Client: The target is a LytTr DNA-binding domain-containing protein from Eubacterium: MLQSLHLGQPDGLASEDEQIVVVTHKEHLIHLFYYEIKDIECINRRIHFRIIDGKEYTTNQIRTAFSDYVAPFLTHAAFIQPHQSFVVNANYVREMTSAQIILKDERIIPLSKKRKKEVYEKYWNYMTEYHLPIV

The starting minibinder is: MTREEFERAVLRYLRTLLKQMFGDPFGEDDLRRMVAKAVERFERAANRQGLTIEEALRKVAESGEVPFFGQFADRETGAAAAPLLGFRRAQ

This is the structural model for those sequences.
């Protein structure tokens, strides 16, 4: 289990036992823990969950807007929406630049201009809360 | 270094970096809030190790590294030194 780990926080990503159920486009039921999810992308109204083990699960077309679909994820401190079609888990971010977020697996996620302030603030708050190891 | 000196240094740094990278998207109140919370979090982490914030800052200063981001974060998982405030900018 990848903990974000070494941190043991009350409201991070955060509960290791919190999970969701995703119904894939092949009608399979997949149980995912929040900590397993690296990023979420919406392509042609289908949701793509990218997982720590390298797998990807894709839903059927959703009936709601992407932002509405991902709203539950965004209540968790680690999940950030840098772009209208992407959500990222801050625990898997390697770098954040002025125009993009680079994940530890080298995926590049766009950072839209209008979202920069809120994204940087949420990322700052998450990292300063959960990733400040003391000497 | 005192807690107050540390807070002012972090604020000056954050203001400069965000202005350089992104123009000036943050108001002064936003910056002060972000810094105050970060310093409070650092103090809590020090206290869990049995240290005051000043003792923790002294240990960091003795190491010769920047006290806030490069000193306290795993380079793979946390914030790097202040110049990397783009939250792990490519170097």
């Amino acid at each position: 289990m990848l903990q974000s780990l070494h941190l043991g926080q009350p409201d991070g990503l955060a509960s290791e036992d919190e999970q969701i159920v995703v119904v894939t486009h092949k009608e399979h039921l997949i149980h995912l823990f929040y900590y397993e999810i690296k990023d979420i992308e919406c392509i042609n109204r289908r949701i793509h969950f990218r997982i720590i083990d390298g797998k990807e699960y894709t839903t059927n077309q959703i009936r709601t807007a992407f932002s509405d679909y991902v709203a539950p994820f965004l209540t968790h401190a680690a999940f950030i929406q840098p772009h209208q079609s992407f959500v990222v888990n801050a625990n898997y971010v390697r770098e954040m630049t002025s125009a993009q977020i680079i994940l530890k697996d080298e995926r590049i996620i766009p950072l839209s201009k209008k979202r920069k302030k809120e994204v940087y603030e949420k990322y700052w708050n998450y990292m300063t809360e959960y990733h400040l190891p003391i000497v | 270094m005192t807690r107050e000196e540390f807070e002012r240094a972090v604020l000056r740094y954050l203001r400069t970096l965000l202005k350089q990278m992104f123009g000036d998207p943050f108001g002064e109140d936003d910056l002060r809030r972000m810094v105050a919370k970060a310093v409070e979090r650092f103090e809590r982490a020090a206290n869990r190790q049995g240290l005051t914030i000043e003792e923790a800052l002294r240990k960091v200063a003795e190491s010769g590294e920047v006290p806030f981001f490069g000193q306290f974060a795993d380079r793979e998982t946390g914030a790097a030194a202040a110049p990397l405030l783009g939250f792990r900018r490519a170097q």

Where do they meet?

Consultant: Mainly along the target's helical stretch from Lys116 to Glu129, including Tyr120 and Trp124, and the tail that follows, Leu132 to Val135. The binder has 91 residues, so higher numbers always belong to the target. All structures and binding effects here are computed and would need experimental confirmation.

Client: Each round is compared with the working design, the best so far. Is p.Phe26Asp+p.Phe72Val likely to hurt the interaction? Both sit in loops; Phe26 rests against target Lys117 and Tyr120, while Phe72 has no consistent contact.

Consultant: Yes, it likely hurts, and no reliable bound arrangement emerges. Replacing an aromatic contact with a charge may be responsible, though the mutations are not separated.

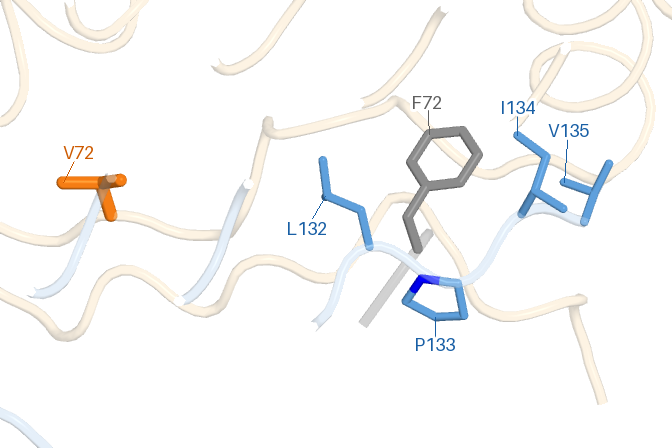
The p.Phe72Val variant overlaid on the earlier pose near Leu132 to Val135, with old side chains gray, new ones orange and target residues blue. The close-ups each come from a single predicted structure, whose polar contacts are dashed; the text goes by what most predictions agree on, which may be fewer bonds.

Client: Categorise p.Lys59Arg+p.Val60Leu+p.Gly70Pro. In helix 3, Lys59 grazes target Val135; neither Val60 nor the loop residue Gly70 makes steady contact.

Consultant: Affinity-enhancing, by prediction, so this becomes the working design. Arg59 lies against Val135, Leu60 brushes Pro133 and Val135, and Pro70 stays off the target. Longer reach toward the hydrophobic tail or a stiffer loop could contribute.

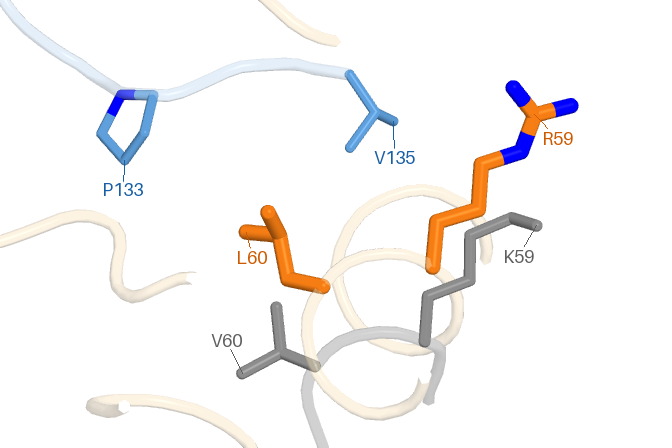
The p.Lys59Arg+p.Val60Leu changes beside target Pro133 and Val135.

Client: Would you expect p.Leu60Glu to loosen the hold, given that Leu60 only brushes Pro133 and Val135?

Consultant: Yes, the predicted hold loosens, so Leu60 stays. The binder shifts, Glu60 grazes Ile134, and Arg59 leaves Val135. A carboxylate probably suits this nonpolar patch poorly.

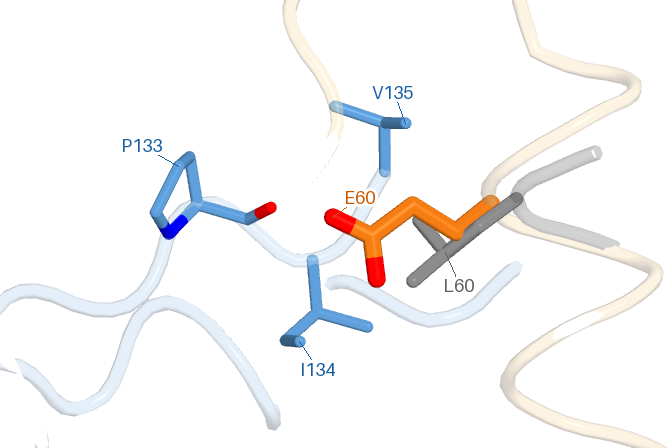
The p.Leu60Glu change near target Pro133, Ile134 and Val135, with the old binder overlaid on the new pose.

Client: With p.Leu14Gln+p.Pro67Ile, would the complex be more or less stable? Leu14 in helix 1 meets target Trp124, and Pro67 in a loop skims Pro133.

Consultant: Less stable, as modelled, with no dependable placement of the binder. Glutamine may be too polar beside the tryptophan ring, or losing proline may relax the loop.

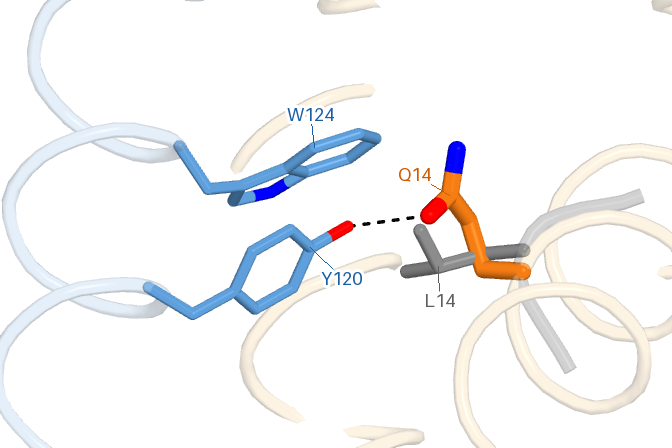
The p.Leu14Gln change beside target Tyr120 and Trp124.

Client: What does p.Met34Lys+p.Arg41Lys do to binding? Both are in helix 2. Met34 covers target Tyr120, Glu121 and Trp124; Arg41 hydrogen-bonds to Asn125 and Thr128 and forms a salt bridge with Glu129.

Consultant: It greatly weakens predicted binding, leaving no trustworthy pose. Lysine at 34 would put charge against aromatic rings, and at 41 it offers fewer hydrogen-bonding options than arginine. Either could matter.

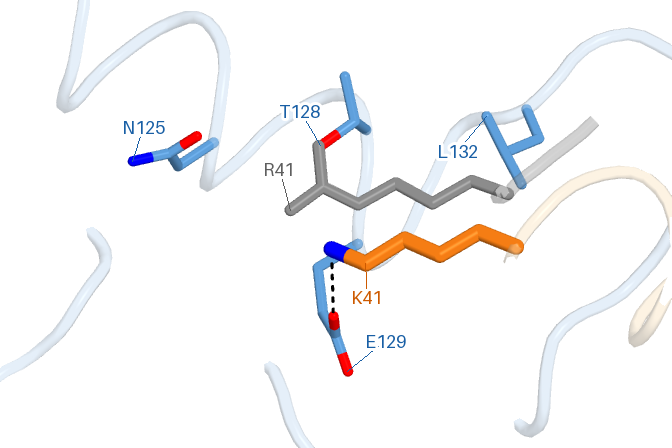
The p.Arg41Lys change near target Asn125, Thr128, Glu129 and Leu132.

Client: Say what p.Arg59His does to the interaction. Arg59 currently lies against Val135.

Consultant: Nothing notable; the computed interaction holds. Histidine also rests on Val135, so that contact apparently does not require arginine. The working design keeps Arg59.

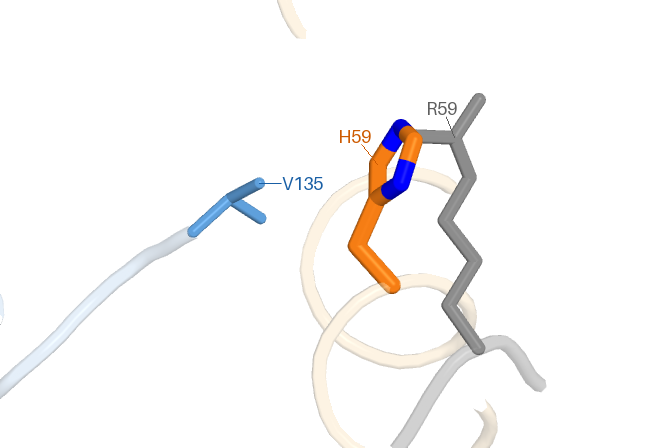
The p.Arg59His change beside target Val135.

Client: Is p.Val10Tyr+p.Met34Ala+p.Arg41His likely to hurt? Val10 in helix 1 grazes Trp124, Met34 covers the aromatic patch, and Arg41 engages Asn125, Thr128 and Glu129.

Consultant: Yes, it likely hurts badly, and the binder has no reliable position. Tyrosine could crowd Trp124, alanine could leave a gap, and histidine lacks arginine's reach and dependable charge. Their shares are unknown.

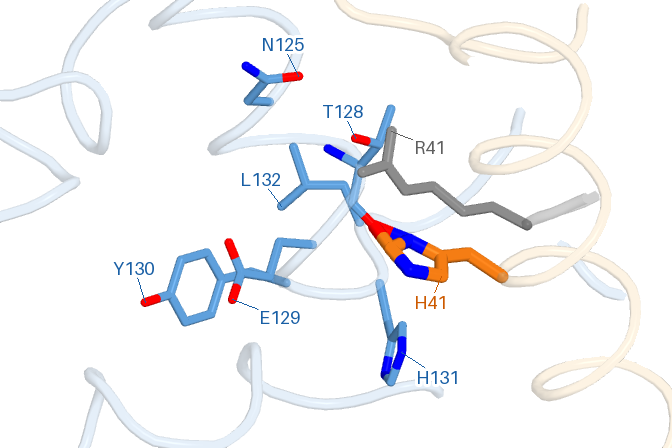
The p.Arg41His change near target Asn125 and Thr128 to Leu132.

Client: Categorise p.Arg59Lys, which returns the residue touching Val135 to its starting identity.

Consultant: Affinity-neutral in the prediction, and Arg59 stays. Lys59 has no steady contact, while binder Gln49 picks up Val135 and Phe42 leaves Leu132. This suggests the earlier gain comes from Leu60, Pro70 or both.

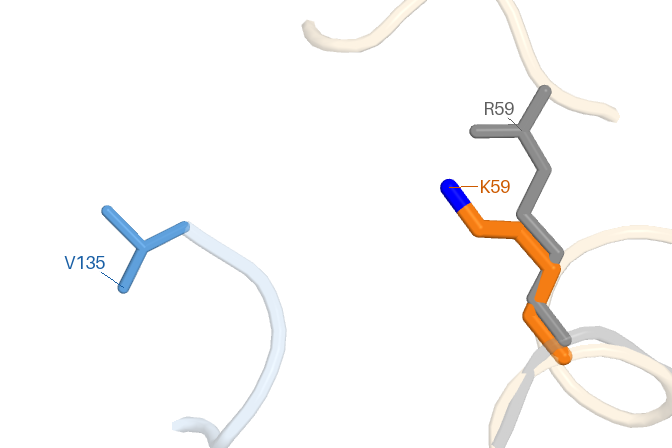
The p.Arg59Lys change beside target Val135.

Client: Would you expect p.Leu17Arg+p.Phe42Val to loosen the hold? Leu17 in helix 1 skims Tyr120, and Phe42 in helix 2 sits against Leu132 and Ile134.

Consultant: No, it is predicted to tighten it, and both mutations carry forward. Arg17 makes no steady contact, and Val42 retains Ile134. The binder shifts, bringing its Tyr13 onto Trp124 and Lys37 onto Asn125, while Ala38 leaves Trp124 and Thr128. A smaller residue at 42 may permit this reseating, but neither mutation is isolated.

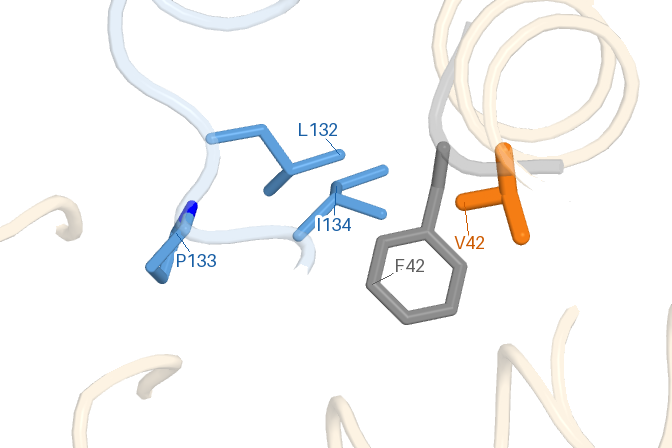
The p.Phe42Val change near target Leu132, Pro133 and Ile134.

Client: Would p.Pro25Thr make the complex more or less stable? This loop proline only just reaches Lys117.

Consultant: More stable, by computation, so Thr25 joins the working design. It settles against Lys117, and as the binder shifts, Leu60 meets Ile134 and Tyr13 leaves Trp124. Releasing proline's backbone constraint may let the loop fit better.

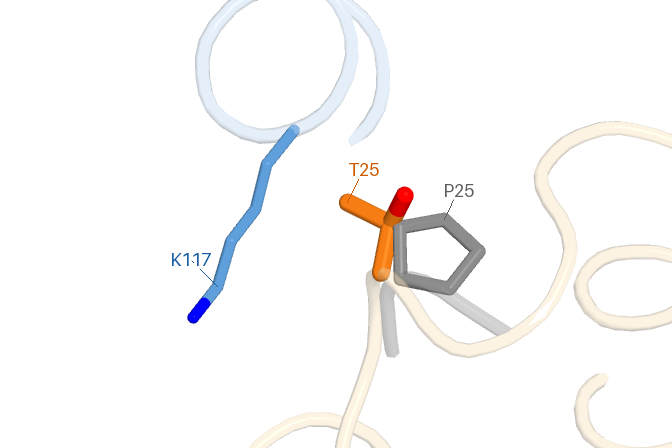
The p.Pro25Thr change beside target Lys117, with the old binder overlaid on the new pose.

Client: What does p.Phe26Tyr+p.Arg41Val do? Phe26 rests on Lys117 and Tyr120. Arg41 now touches Thr128, Glu129 and Leu132, hydrogen-bonding to the Glu129 backbone.

Consultant: It sharply weakens modelled binding. Tyr26 keeps its neighbours and adds hydrogen bonds to the backbone of Lys116 and Lys117. Val41 still touches Thr128 and Glu129 but loses the hydrogen bond, and binder Phe22 slips off Leu111. Losing arginine's reach may outweigh the new bonds, though tyrosine could also contribute.

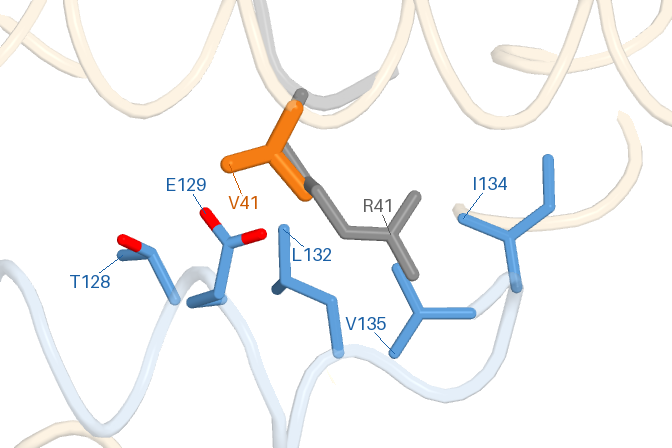
The p.Arg41Val change near target Thr128, Glu129, Leu132, Ile134 and Val135.

Client: Say what p.Met21Phe+p.Arg41Lys+p.Glu65Gln does. Met21 in helix 1 contacts Thr97, Arg41 holds the Glu129 backbone, and the loop residue Glu65 lies against Pro133.

Consultant: It loosens the predicted interaction. Phe21 merely grazes Ser98, Lys41 keeps the hydrogen bond but loses Leu132, and Gln65 stays on Pro133. Phe22 also leaves Leu111, and Val42 leaves Ile134. Poorer packing at both ends of the site is a plausible cause.

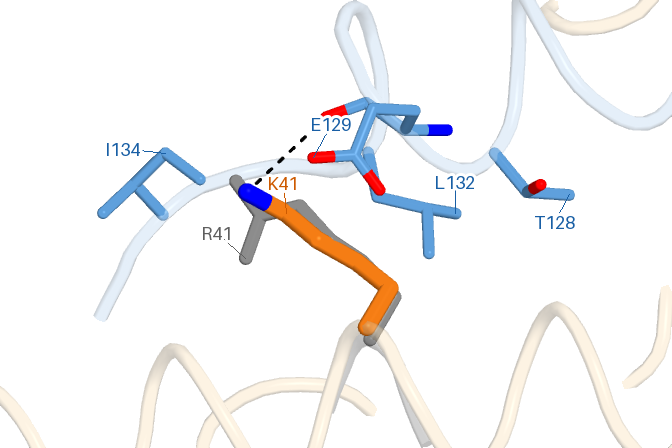
The p.Arg41Lys change near target Thr128, Glu129, Leu132 and Ile134.

Client: Is p.Ala73Pro+p.Ala79Lys likely to hurt? Neither loop alanine has a steady contact with the target.

Consultant: No, it is expected to help, and both enter the working design. The new residues also stay off the target, but binder Phe68 gains Met127 and Thr128 while Glu65 leaves Pro133. The effect is presumably indirect, perhaps through the loop's shape.

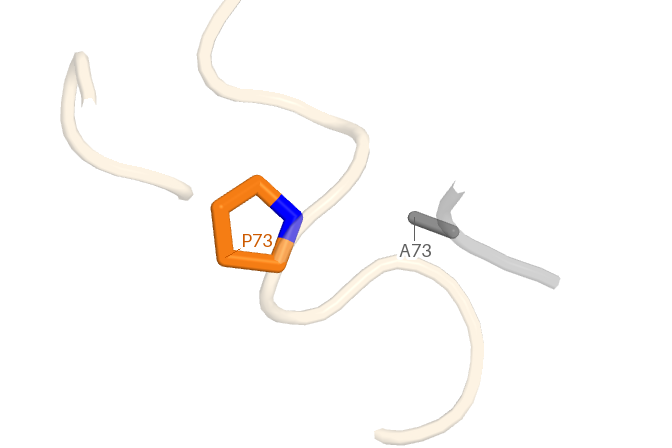
The p.Ala73Pro change, with the old binder overlaid on the new pose and no target residue near enough to draw.

Client: Categorise p.Met34Leu+p.Gln71Gly. Met34 covers Tyr120, Glu121 and Trp124, while Gln71 in the loop has no regular partner.

Consultant: Predicted to be affinity-reducing. Leu34 keeps the same partners and Gly71 skims Tyr120, but Phe68 loses Met127 and Thr128. Glycine may make the loop too flexible, or branched leucine may fit less well than methionine.

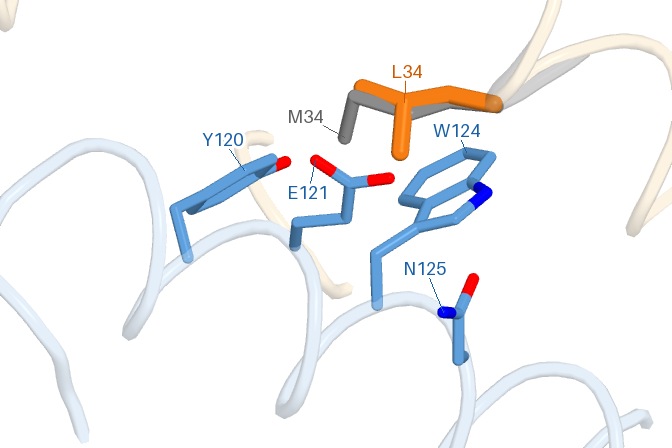
The p.Met34Leu change near target Tyr120, Glu121, Trp124 and Asn125.

Client: Would you expect p.Leu14Phe+p.Lys37Gly to loosen the hold? Leu14 meets Trp124, and Lys37 in helix 2 meets Asn125.

Consultant: Yes, the computed hold loosens. Phe14 stays on Trp124, but Gly37 loses its contact. Arg41 trades the Glu129 backbone for Asn125, and Val42 leaves Ile134. Glycine may destabilise the helix, or the bulkier ring may displace the binder.

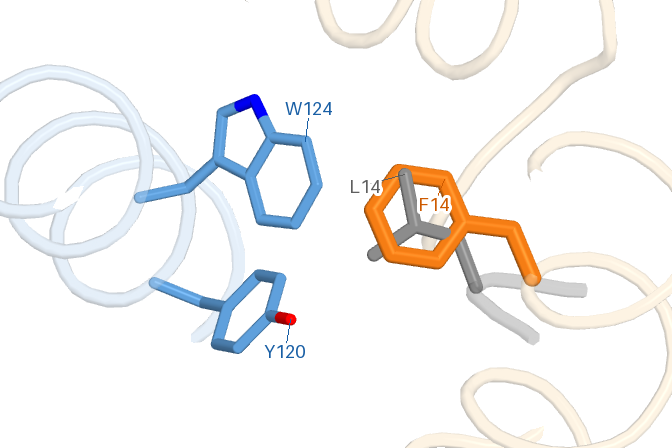
The p.Leu14Phe change beside target Tyr120 and Trp124.

Client: Would p.Asp30Glu+p.Met34Leu make the complex more or less stable? Asp30 in helix 2 forms a salt bridge with Lys117 and lies near the like-charged Glu121; Met34 covers the aromatic patch.

Consultant: Much less stable, according to the prediction. The binder shifts, yet both new residues keep their predecessors' partners, so the contacts do not explain the drop.

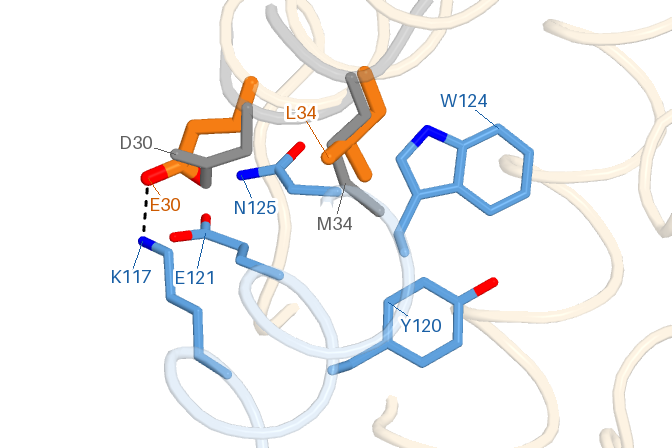
The p.Asp30Glu+p.Met34Leu changes near target Lys117, Tyr120, Glu121, Trp124 and Asn125.

Client: What does p.Asp30Glu do alone, replacing that aspartate paired with Lys117?

Consultant: It greatly weakens predicted binding, so Asp30 stays. Glu30 keeps the salt bridge and no longer sits close to Glu121, and Thr25 gains a backbone hydrogen bond with Lys117. Again the contacts offer no explanation. The extra length may be unfavorable, and this mutation could account for the previous round's loss by itself.

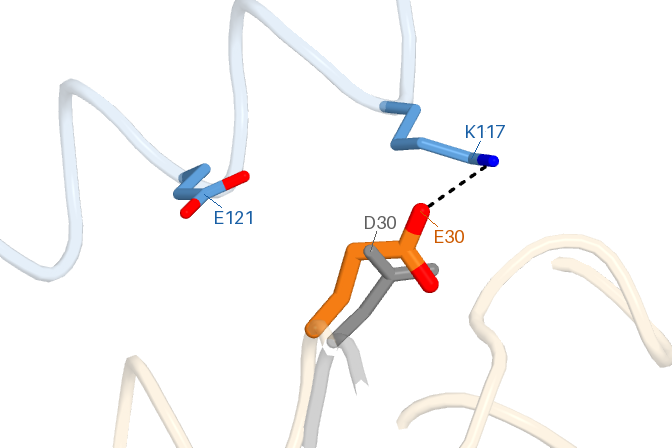
The p.Asp30Glu change beside target Lys117 and Glu121.

Client: Which design comes out best overall?

Consultant: The one carrying p.Leu17Arg+p.Pro25Thr+p.Phe42Val+p.Lys59Arg+p.Val60Leu+p.Gly70Pro+p.Ala73Pro+p.Ala79Lys, predicted to be far better than the start, with a confidently modelled interface: MTREEFERAVLRYLRTRLKQMFGDTFGEDDLRRMVAKAVERVERAANRQGLTIEEALRRLAESGEVPFFPQFPDRETGKAAAPLLGFRRAQ

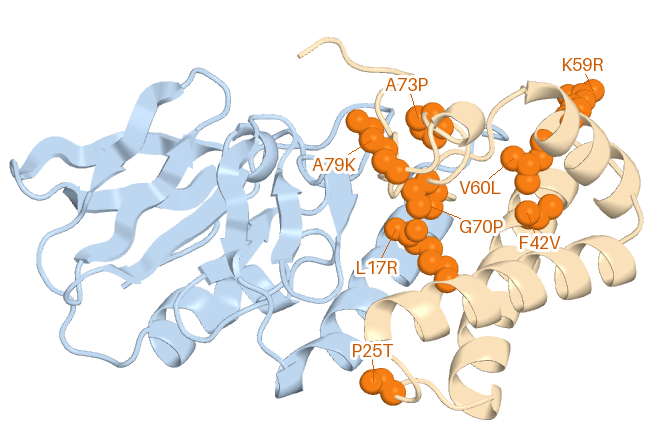
The whole final complex, with the target pale blue, the binder pale orange and side chains differing from the start as orange spheres.

Client: So what does this target want from a binder?

Consultant: The predictions favor nonpolar cover for target Tyr120 and Trp124, supplied by binder Val10, Leu14, Leu18, Phe22, Phe26, Met34, Phe68 and Phe69. The target's tail, around Pro133 and Ile134, suits modest hydrophobic residues such as Val42, Ala45 and Leu60.

Around that core, they favor Thr25 and the short acid Asp30 at Lys117, Arg33 opposite Glu121, Lys37 on Asn125, and Arg41 and Arg44 at Glu129. Position 59 tolerates arginine, histidine or lysine, and loop changes away from the target may help indirectly.

The clearest things to avoid are glutamate at 30 or 60, each unfavorable alone. Every variant replacing Leu14, Phe26, Met34 or Arg41 also fares worse, though always alongside other mutations, so keeping those residues is prudent but less firmly supported.